# Swapping residues in a nanobody against an Amycolatopsis DUF4333 protein

The target is a DUF4333 domain-containing protein from Amycolatopsis, possibly a single domain of it: MRFRIAAMAGAALAGLLVTGCQDTGQKQPESSPPPATPSSTASSAAPSTSLTPLPRVFDQAAMQDAVKNVLTQAYRIADVQTVSCPASQEVKPGSKFDCTVRTADKERKVGITVKDADGHYEVSQPD

The starting binder is a nanobody (VHH) of 113 residues: DVQLVESGGGLVQPGGSLRLSCAASESISIFPYMAWYRQGPGEQRELVAVINRALAIAYADSVKGRFTISRDNAKNMVYLLMSNLRPEDTAVYYCNRDEDGPWGQGTQVTVSS

The predicted pose of the binder on its target:
């Protein structure tokens, strides 16, 4: 879907009476542009029009649930109580990290290997 | 009420590749997982690969590193890319969301020289 930006230019004149000195400690927000200084900076050619995307990360809770499903459905592990995965893991192909699975009788590690940028990942058999 | 149709099988030489497809009649995004199974001659049906709706994947050891499962929820499709095929991969391949069935007709993969 294309965005169309309509720029509206409005001109307004108003006669204002200037009363008094304004020595109130007023914080000038950023409205004082210093275009007088920059010198040669701005040649900047092209400000990159492509935004640098933020790194995509896995949803921790969704991953913990998805890993629990794999453990019970594919690996047939009984009595999976909790799956704990680290937060904020980037969706980066080839990266690896571990989740911890707790069953009734022990705690094991489950390796995660990210397969692609679409978010496919392989869940290894627990150790 | 969900119908799953397998396709893409065929005759291939050892070392070859095939891509199997599983088309669903309704949205697969609500199912806990989708999987590929296979049944070789005289064998029990076995799990080959699984993918759930969060894209978590597991493979049987016999196919790990050679097969790739993927899922496209927008198209209601699950795929199995099979590489470096061996004669022991010869089987009817089925996709399913529940190992108790119902099962489709499957798609035959035959690896033979």
């Amino acid at each position: 879907m294309r965005f169309r930006i309509a720029a509206m230019a409005g001109a307004a004149l108003a006669g204002l009476l200037v009363t008094g000195c304004q020595d109130t400690g007023q914080k000038q927000p950023e409205s004082s542009p210093p275009p007088a200084t920059p010198s040669s900076t701005a040649s900047s050619a092209a400000p990159s029009t492509s935004l640098t995307p933020l790194p995509r990360v896995f949803d921790q809770a969704a991953m913990q649930d998805a890993v629990k499903n794999v453990l019970t459905q594919a690996y047939r592990i009984a009595d999976v109580q909790t799956v704990s995965c680290p937060a904020s893991q980037e969706v980066k192909p080839g990266s690896k990290f571990d989740c911890t699975v707790r069953t009734a009788d022990k705690e094991r590690k489950v390796g995660i290997t990210v397969k692609d940028a679409d978010g496919h990942y392989e869940v290894s058999q627990p150790d | 009420d969900v119908q799953l149709v397998e396709s893409g099988g065929g005759l291939v030489q050892p070392g070859g590749s095939l891509r199997l497809s599983c088309a669903a009649s309704e949205s697969i995004s609500i199912f806990p997982y989708m999987a590929w199974y296979r049944q070789g001659p005289g064998e029990q049906r076995e799990l080959v690969a699984v993918i759930n709706r969060a894209l978590a994947i597991a493979y049987a050891d016999s196919v790990k590193g050679r097969f790739t499962i993927s899922r496209d929820n927008a198209k209601n499709m699950v795929y199995l890319l099979m590489s470096n095929l061996r004669p022991e991969d010869t089987a009817v391949y089925y996709c399913n969301r529940d190992e108790d069935g119902p099962w489709g007709q499957g798609t035959q993969v035959t690896v033979s020289s």

The site has two parts. One is a helical patch carrying target Ala62, Ala66, Asn69, Val70, Gln73, Ala74 and Tyr75, followed by Arg76 in a loop. The other is a strand running from target Gly119 to Val123. The nanobody meets both mainly through CDR2, where Leu55 and Ile57 form backbone hydrogen bonds with the strand. Its Tyr33 in CDR1 rests against target Gln73, and its Glu99 in CDR3 forms a salt bridge with target Arg76.

Residues are numbered sequentially along each chain, without an antibody numbering scheme, and every swap is in the binder. All structures and binding changes here are computed predictions, not measurements.

Round 1. Asn52His/Ala58Val, both in CDR2, outperforms the starting design in silico. Asn52 touched target Ala66 and hydrogen-bonded to its backbone; histidine gives up that bond but spreads over Ala66, Asn69 and Val70. Where binder Ala58 reached only target Tyr75, valine also meets Val70 and Ala74, and binder Ala56 gains contact with Val70 too. Fuller coverage of this largely nonpolar patch probably explains the gain, though neither swap can be credited alone. Both are carried forward.

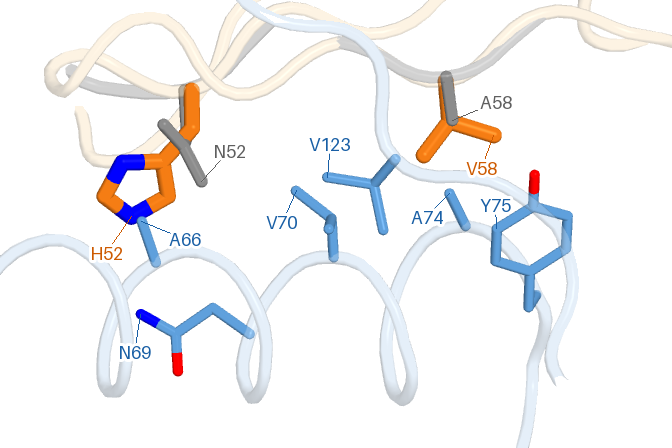
Asn52His/Ala58Val near target Ala66, Asn69, Val70, Ala74 and Tyr75, with old side chains gray, new ones orange and target residues blue. Dashes in these pictures mark polar contacts in a single prediction; the description keeps to bonds found in a majority of the models.

Round 2. Ala54Leu leaves computed binding about level with the best design so far. This CDR2 alanine only grazed target Ala66, Gly119 and Tyr121, whereas leucine settles against Ala62 and Ala66. There is evidently room for a larger side chain but little reward for it, so alanine stays.

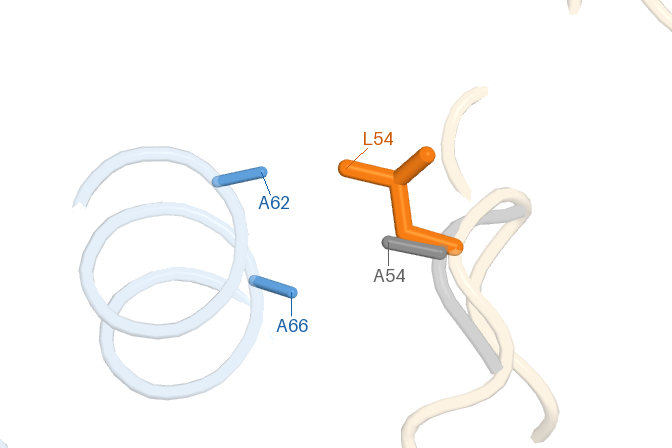
Ala54Leu beside target Ala62 and Ala66.

Round 3. With Ala54Pro/Ile57Pro, computed binding goes down sharply, and the binder can no longer be placed reliably. Ile57 lay against target His120 and made backbone hydrogen bonds with Tyr121 and Val123. Proline has no amide hydrogen to donate and restricts the backbone, so it plausibly breaks this pairing, although Pro54 may also distort the loop. The pair is dropped.

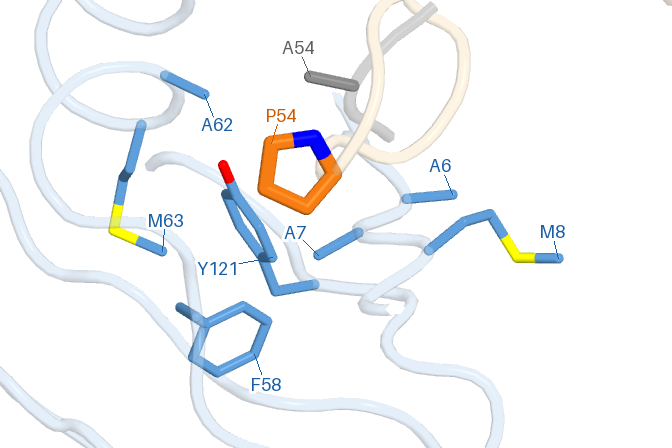
Ala54Pro with target residues including Ala62, Met63 and Tyr121.

Round 4. His52Asp/Tyr59Asp is expected to hurt and is not kept. Asp52 hydrogen-bonds to target Asn69 and still touches Ala66, but loses Val70. Binder Tyr59 rested on target Glu122, and its replacement puts one negative charge beside another. Repulsion and thinner packing may together outweigh the gains, which include a salt bridge from binder Lys64 to that glutamate.

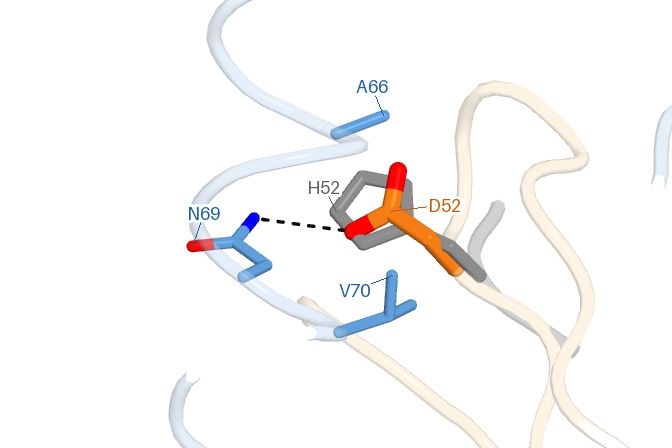
His52Asp near target Ala66, Asn69 and Val70.

Round 5. Ile57Asn underperforms badly in silico, leaving no dependable bound arrangement, and is discarded. Asparagine could in principle make the same backbone bonds with target Tyr121 and Val123, so the side chain seems to matter too. Isoleucine, being nonpolar and branched at its beta carbon, suits an extended strand and covers target His120; asparagine is less suited to either job.

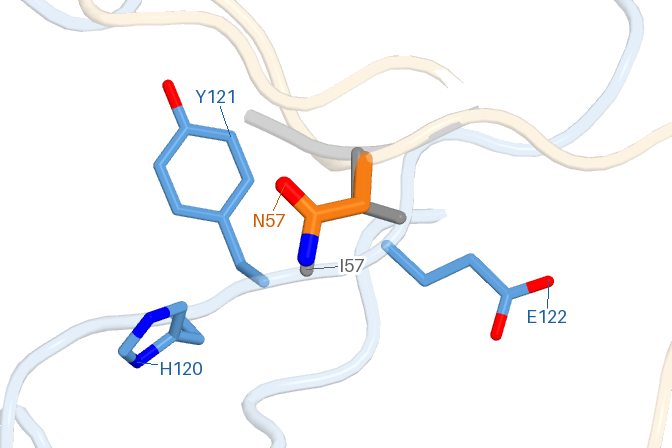
Ile57Asn laid onto the earlier design's pose, with target His120, Tyr121 and Glu122.

Round 6. Leu55Tyr/Val58Arg makes the modelled interaction much weaker and is rejected. Tyr55 keeps leucine's contacts with target Gly119 and His120 and its backbone bond to Tyr121. Arg58 hydrogen-bonds to the backbone of target Ala74 but loses Val70, as do binder His52 and Ala56, while framework Leu47 leaves Ala74. A long, charged side chain may be prying the nonpolar patch apart, though the tyrosine could share the blame.

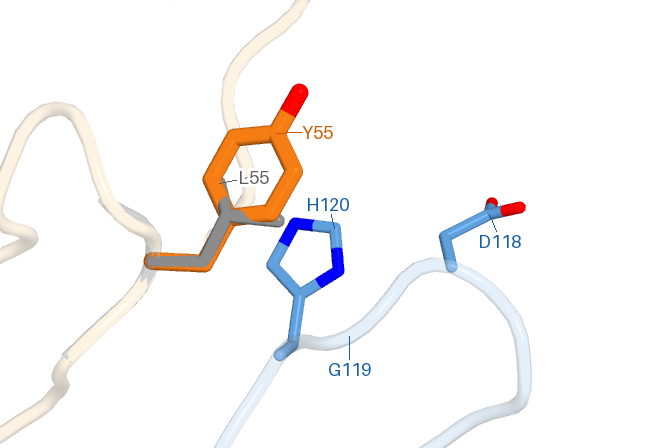
Leu55Tyr beside target Asp118, Gly119 and His120.

Round 7. Computed binding goes up with Leu55Gly. Leucine's contacts with target Gly119 and His120 disappear, but the backbone bond to Tyr121 survives, and binder Ile51 now reaches His120. This position seems to contribute through its backbone, and removing the side chain may let CDR2 settle more comfortably against the strand. Gly55 joins His52 and Val58 in the best design so far.

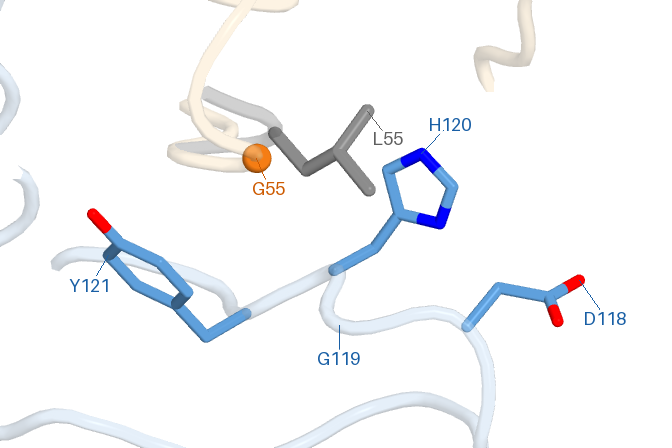
Leu55Gly beside target Asp118, Gly119, His120 and Tyr121.

Round 8. Gly55Ile/Ala56Arg is expected to hurt severely, and no reliable complex emerges. Binder Ala56 was tucked among target Ala66, Val70 and Tyr121, where helix and strand meet. Arginine probably finds neither room nor a charge partner there, while isoleucine adds bulk where glycine bonded to Tyr121. Neither swap is retained.

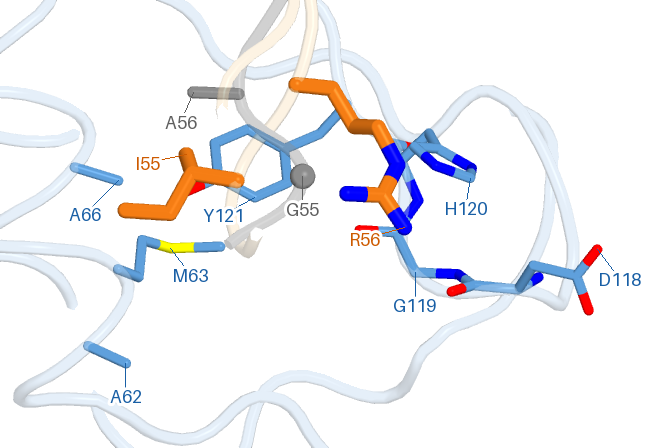
Gly55Ile/Ala56Arg laid onto the earlier design's pose, with target Ala62, Ala66, Gly119, His120 and Tyr121.

Round 9. Tyr33His makes little difference in silico. The smaller CDR1 ring still rests against target Gln73 and adds a hydrogen bond to Asn69, while binder His52 loses contact with target Val70. The gain and loss may cancel, and tyrosine remains.

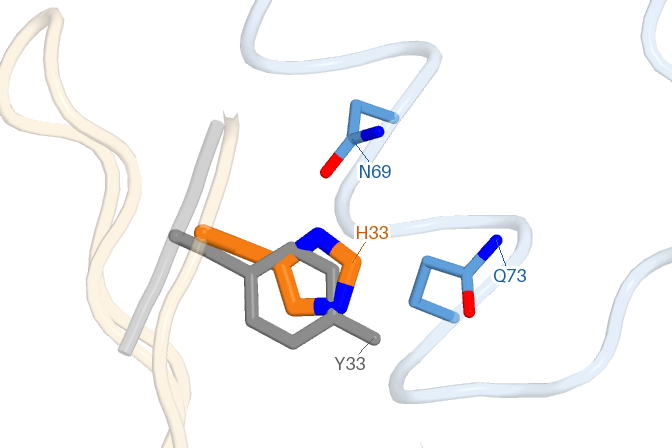
Tyr33His near target Asn69 and Gln73.

Round 10. After Glu99Val, the modelled interaction is essentially unchanged. The CDR3 salt bridge to target Arg76 is gone, and valine only brushes Gln73 and Arg76. The bridge apparently adds little, as is common when water competes for both charges. With nothing gained, glutamate stays.

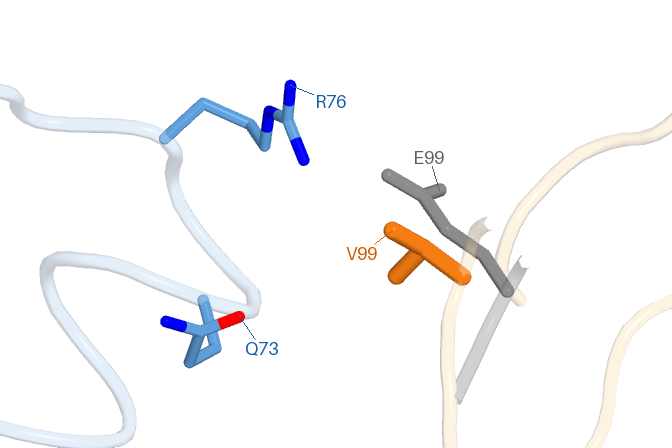
Glu99Val near target Gln73 and Arg76.

Round 11. Ile51Ser/Val58Leu underperforms the best design so far in silico and is set aside. Serine makes no lasting contact with the target, whereas Ile51 touched its His120. Leu58 keeps target Ala74 and Tyr75 but misses Val70, despite being larger than valine. Either loss of packing could account for the decline.

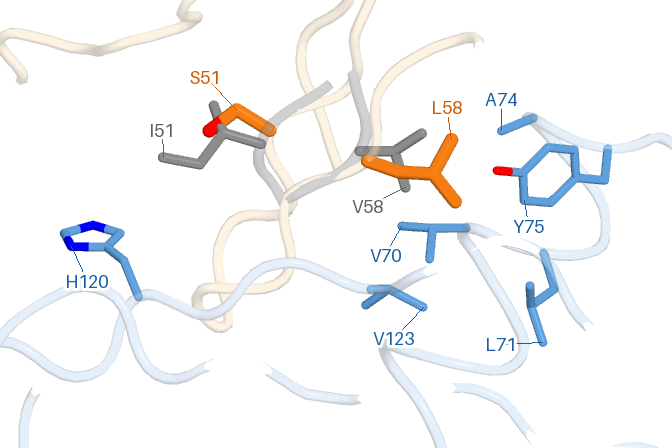
Ile51Ser/Val58Leu with target Val70, Ala74, Tyr75 and His120.

Round 12. The modelled interaction gets weaker with Tyr33Trp/Ile51Phe, so both are dropped. The larger side chains find no new partners: Trp33 still meets target Gln73, and Phe51 still meets His120. Meanwhile binder Ala56 loses target Ala66 and binder Ile57 loses target His120, suggesting that the added bulk unsettles CDR2.

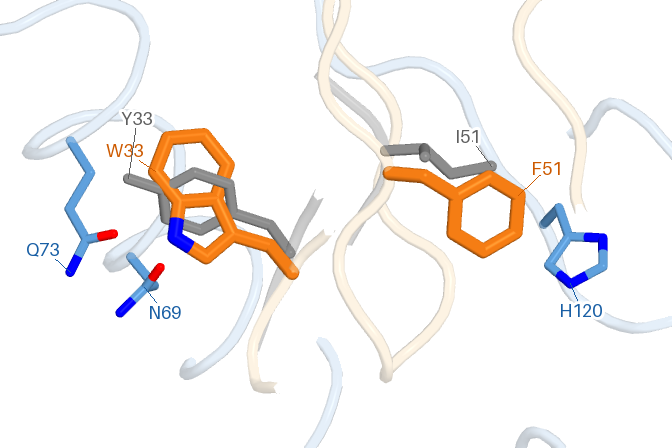
Ile51Phe/Tyr33Trp with target Asn69, Gln73 and His120.

Round 13. Ile57Leu/Val58Asn sends computed binding far down and is not adopted. Leu57 preserves the backbone pairing and adds packing against target Tyr121. Asn58 keeps valine's neighbours and hydrogen-bonds to target Tyr75 and the Val123 backbone, but binder His52 and Ala56 both lose target Val70. The contacts alone hardly explain so large a fall; burying a polar amide and losing two beta-branched residues are possible causes.

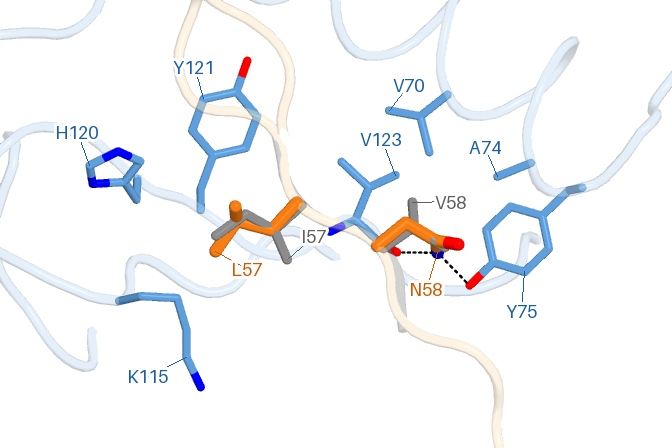
Ile57Leu/Val58Asn with target Val70, Ala74, Tyr75, His120, Tyr121 and Val123.

Round 14. His52Phe/Gly55Tyr is expected to hurt and goes no further. The binder shifts, with Phe52 leaving target Ala66 and reaching Gln73 and Ala74, and Tyr55 lying along Asp118, Gly119 and His120. Binder Lys64 gains a salt bridge to target Glu122, but binder Leu47, Ile51 and Ala56 each lose a contact. The two rings seem to win their new contacts at the expense of the existing fit.

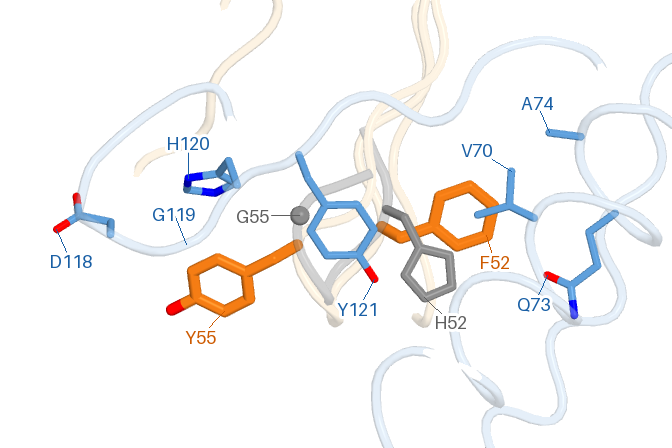
His52Phe/Gly55Tyr with target Val70, Gln73, Ala74, Asp118, Gly119 and His120.

Round 15. Computed binding drops steeply with Ile51Arg/Ile57Phe, and the isoleucines stay. Arg51 adds a hydrogen bond to target His120, and Phe57 extends over Tyr121 and Glu122 with its backbone bonds intact. However, binder Ala56 loses target Ala66 and Val70, and binder Val58 loses target Ala74. Extra contact along the strand apparently cannot make up for a looser hold on the helix.

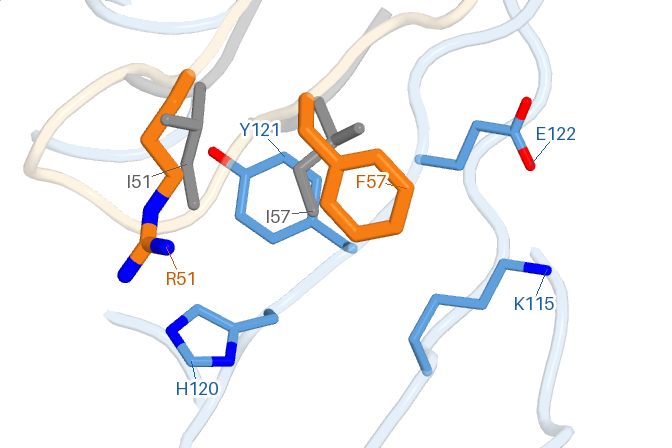
Ile51Arg/Ile57Phe with target Lys115, His120, Tyr121 and Glu122.

Round 16. Val50Tyr/Glu99Gln performs about as well in silico as the best design so far, without replacing it. In CDR2, Val50 touched only target Ala74; tyrosine adds Val70 and a hydrogen bond to Gln73. Gln99 gives up the salt bridge to target Arg76. Binder His52 gains a bond to target Asn69, but it, Ile51 and Ala56 each shed a packing contact, so the changes may roughly balance.

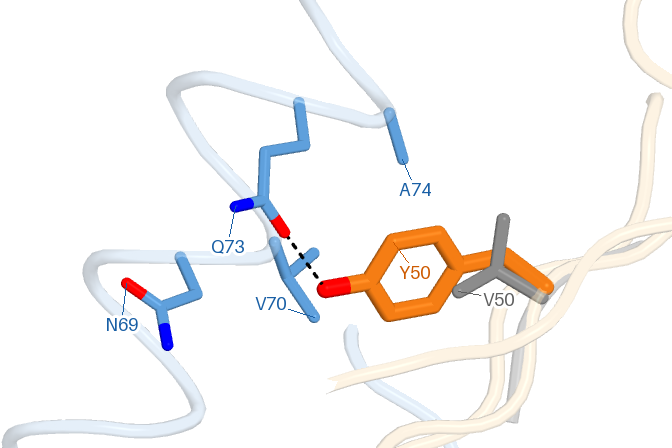
Val50Tyr near target Asn69, Val70, Gln73 and Ala74.

Round 17. Val58Ile weakens the modelled interaction, so valine is retained. Isoleucine keeps target Val70, Ala74 and Tyr75 and also reaches Leu71 and Val123, but binder Ile51 comes away from target His120. One extra carbon may overfill this pocket and nudge the loop, a reminder that touching more residues need not mean fitting better.

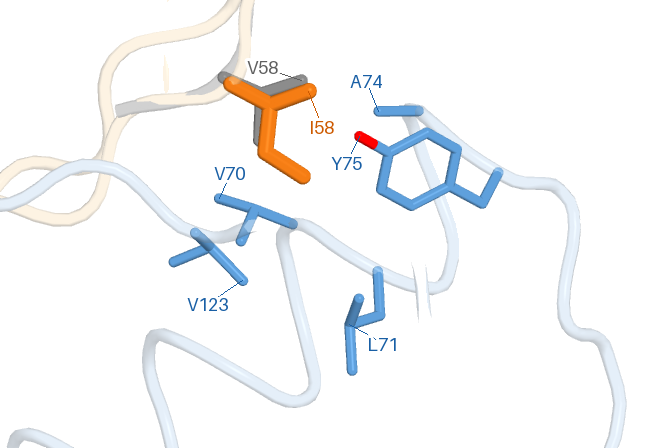
Val58Ile among target Val70, Leu71, Ala74, Tyr75 and Val123.

Round 18. Tyr33Gln/Ile57Phe underperforms in silico and is left behind. Gln33 hydrogen-bonds to target Gln73 and to the backbone of Asn69 and Val70, while Phe57 keeps the strand pairing and spreads to Lys115, Tyr121 and Glu122. The binder moves, and its Ile51, His52 and Tyr59 lose target His120, Val70 and Glu122, respectively. The new polar bonds, which must compete with water, probably fail to repay that lost packing.

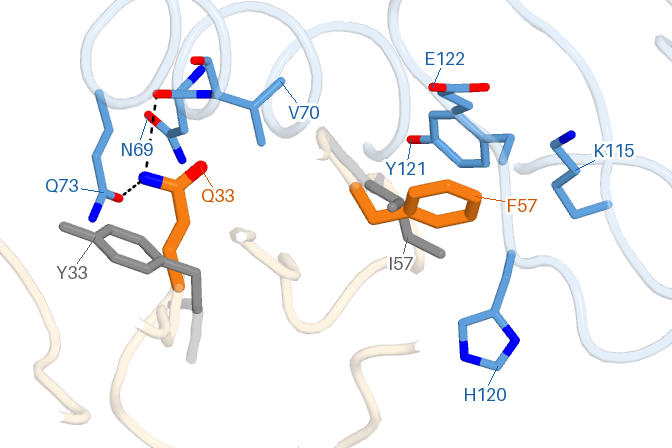
Tyr33Gln/Ile57Phe with target Asn69, Val70, Gln73, Lys115, His120, Tyr121 and Glu122.

Round 19. Ala56Val is expected to hurt greatly, leaving the binder without a trustworthy placement, and is rejected. Alanine's methyl group sat among target Ala66, Val70 and Tyr121. Valine is also nonpolar, so its two extra carbons are the likely problem. A space this tight would also fit the result with arginine in round 8.

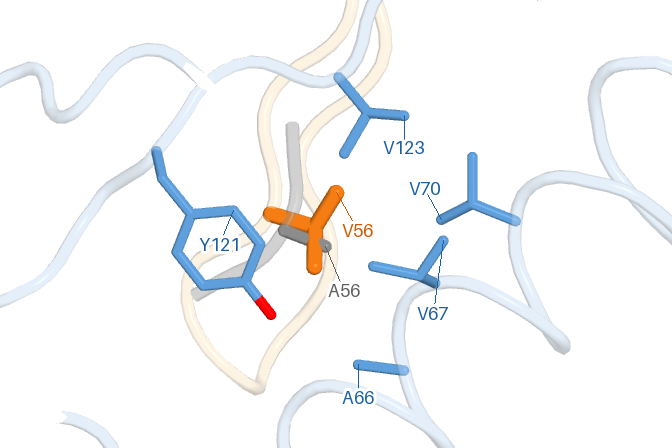
Ala56Val with target Ala66, Val67, Val70, Tyr121 and Val123.

The best design overall is that of round 7, Asn52His/Leu55Gly/Ala58Val, which far outperforms the start in silico and has a confidently predicted interface. Its sequence is: DVQLVESGGGLVQPGGSLRLSCAASESISIFPYMAWYRQGPGEQRELVAVIHRAGAIVYADSVKGRFTISRDNAKNMVYLLMSNLRPEDTAVYYCNRDEDGPWGQGTQVTVSS

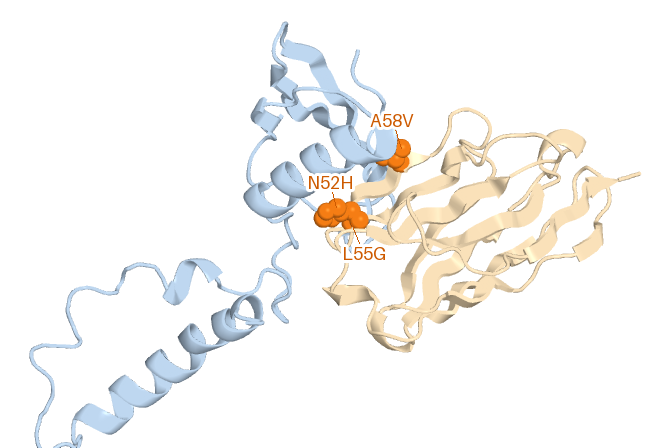
The whole final complex, with the target pale blue, the binder pale orange and the side chains that differ from the start as orange spheres.

Against this target, the predictions favor a CDR2 that pairs with the strand while fitting closely against the helix. On the strand side, binder positions 55 and 57 supply backbone hydrogen bonds to target Tyr121 and Val123. Glycine is preferred at 55 and isoleucine at 57, with binder Ile51 also touching target His120 and binder Tyr59 resting on Glu122. On the helix side, position 56 calls for a side chain as small as alanine, and 58 for a compact nonpolar one, with valine preferred to isoleucine. Binder His52, which arrived together with Val58, covers target Ala66, Asn69 and Val70.

Other binder positions look more forgiving: leucine at 54, histidine at 33, valine at 99, and Tyr50 paired with Gln99 all leave computed binding about the same. The predictions argue against enlarging position 56 or replacing Ile57 with asparagine and, less directly because these came in pairs, against prolines in CDR2, polar or charged residues at 58, and an acid beside target Glu122. They give little reason to add hydrogen bonds or bulk when doing so disturbs the packing around target Ala66, Val70 and His120.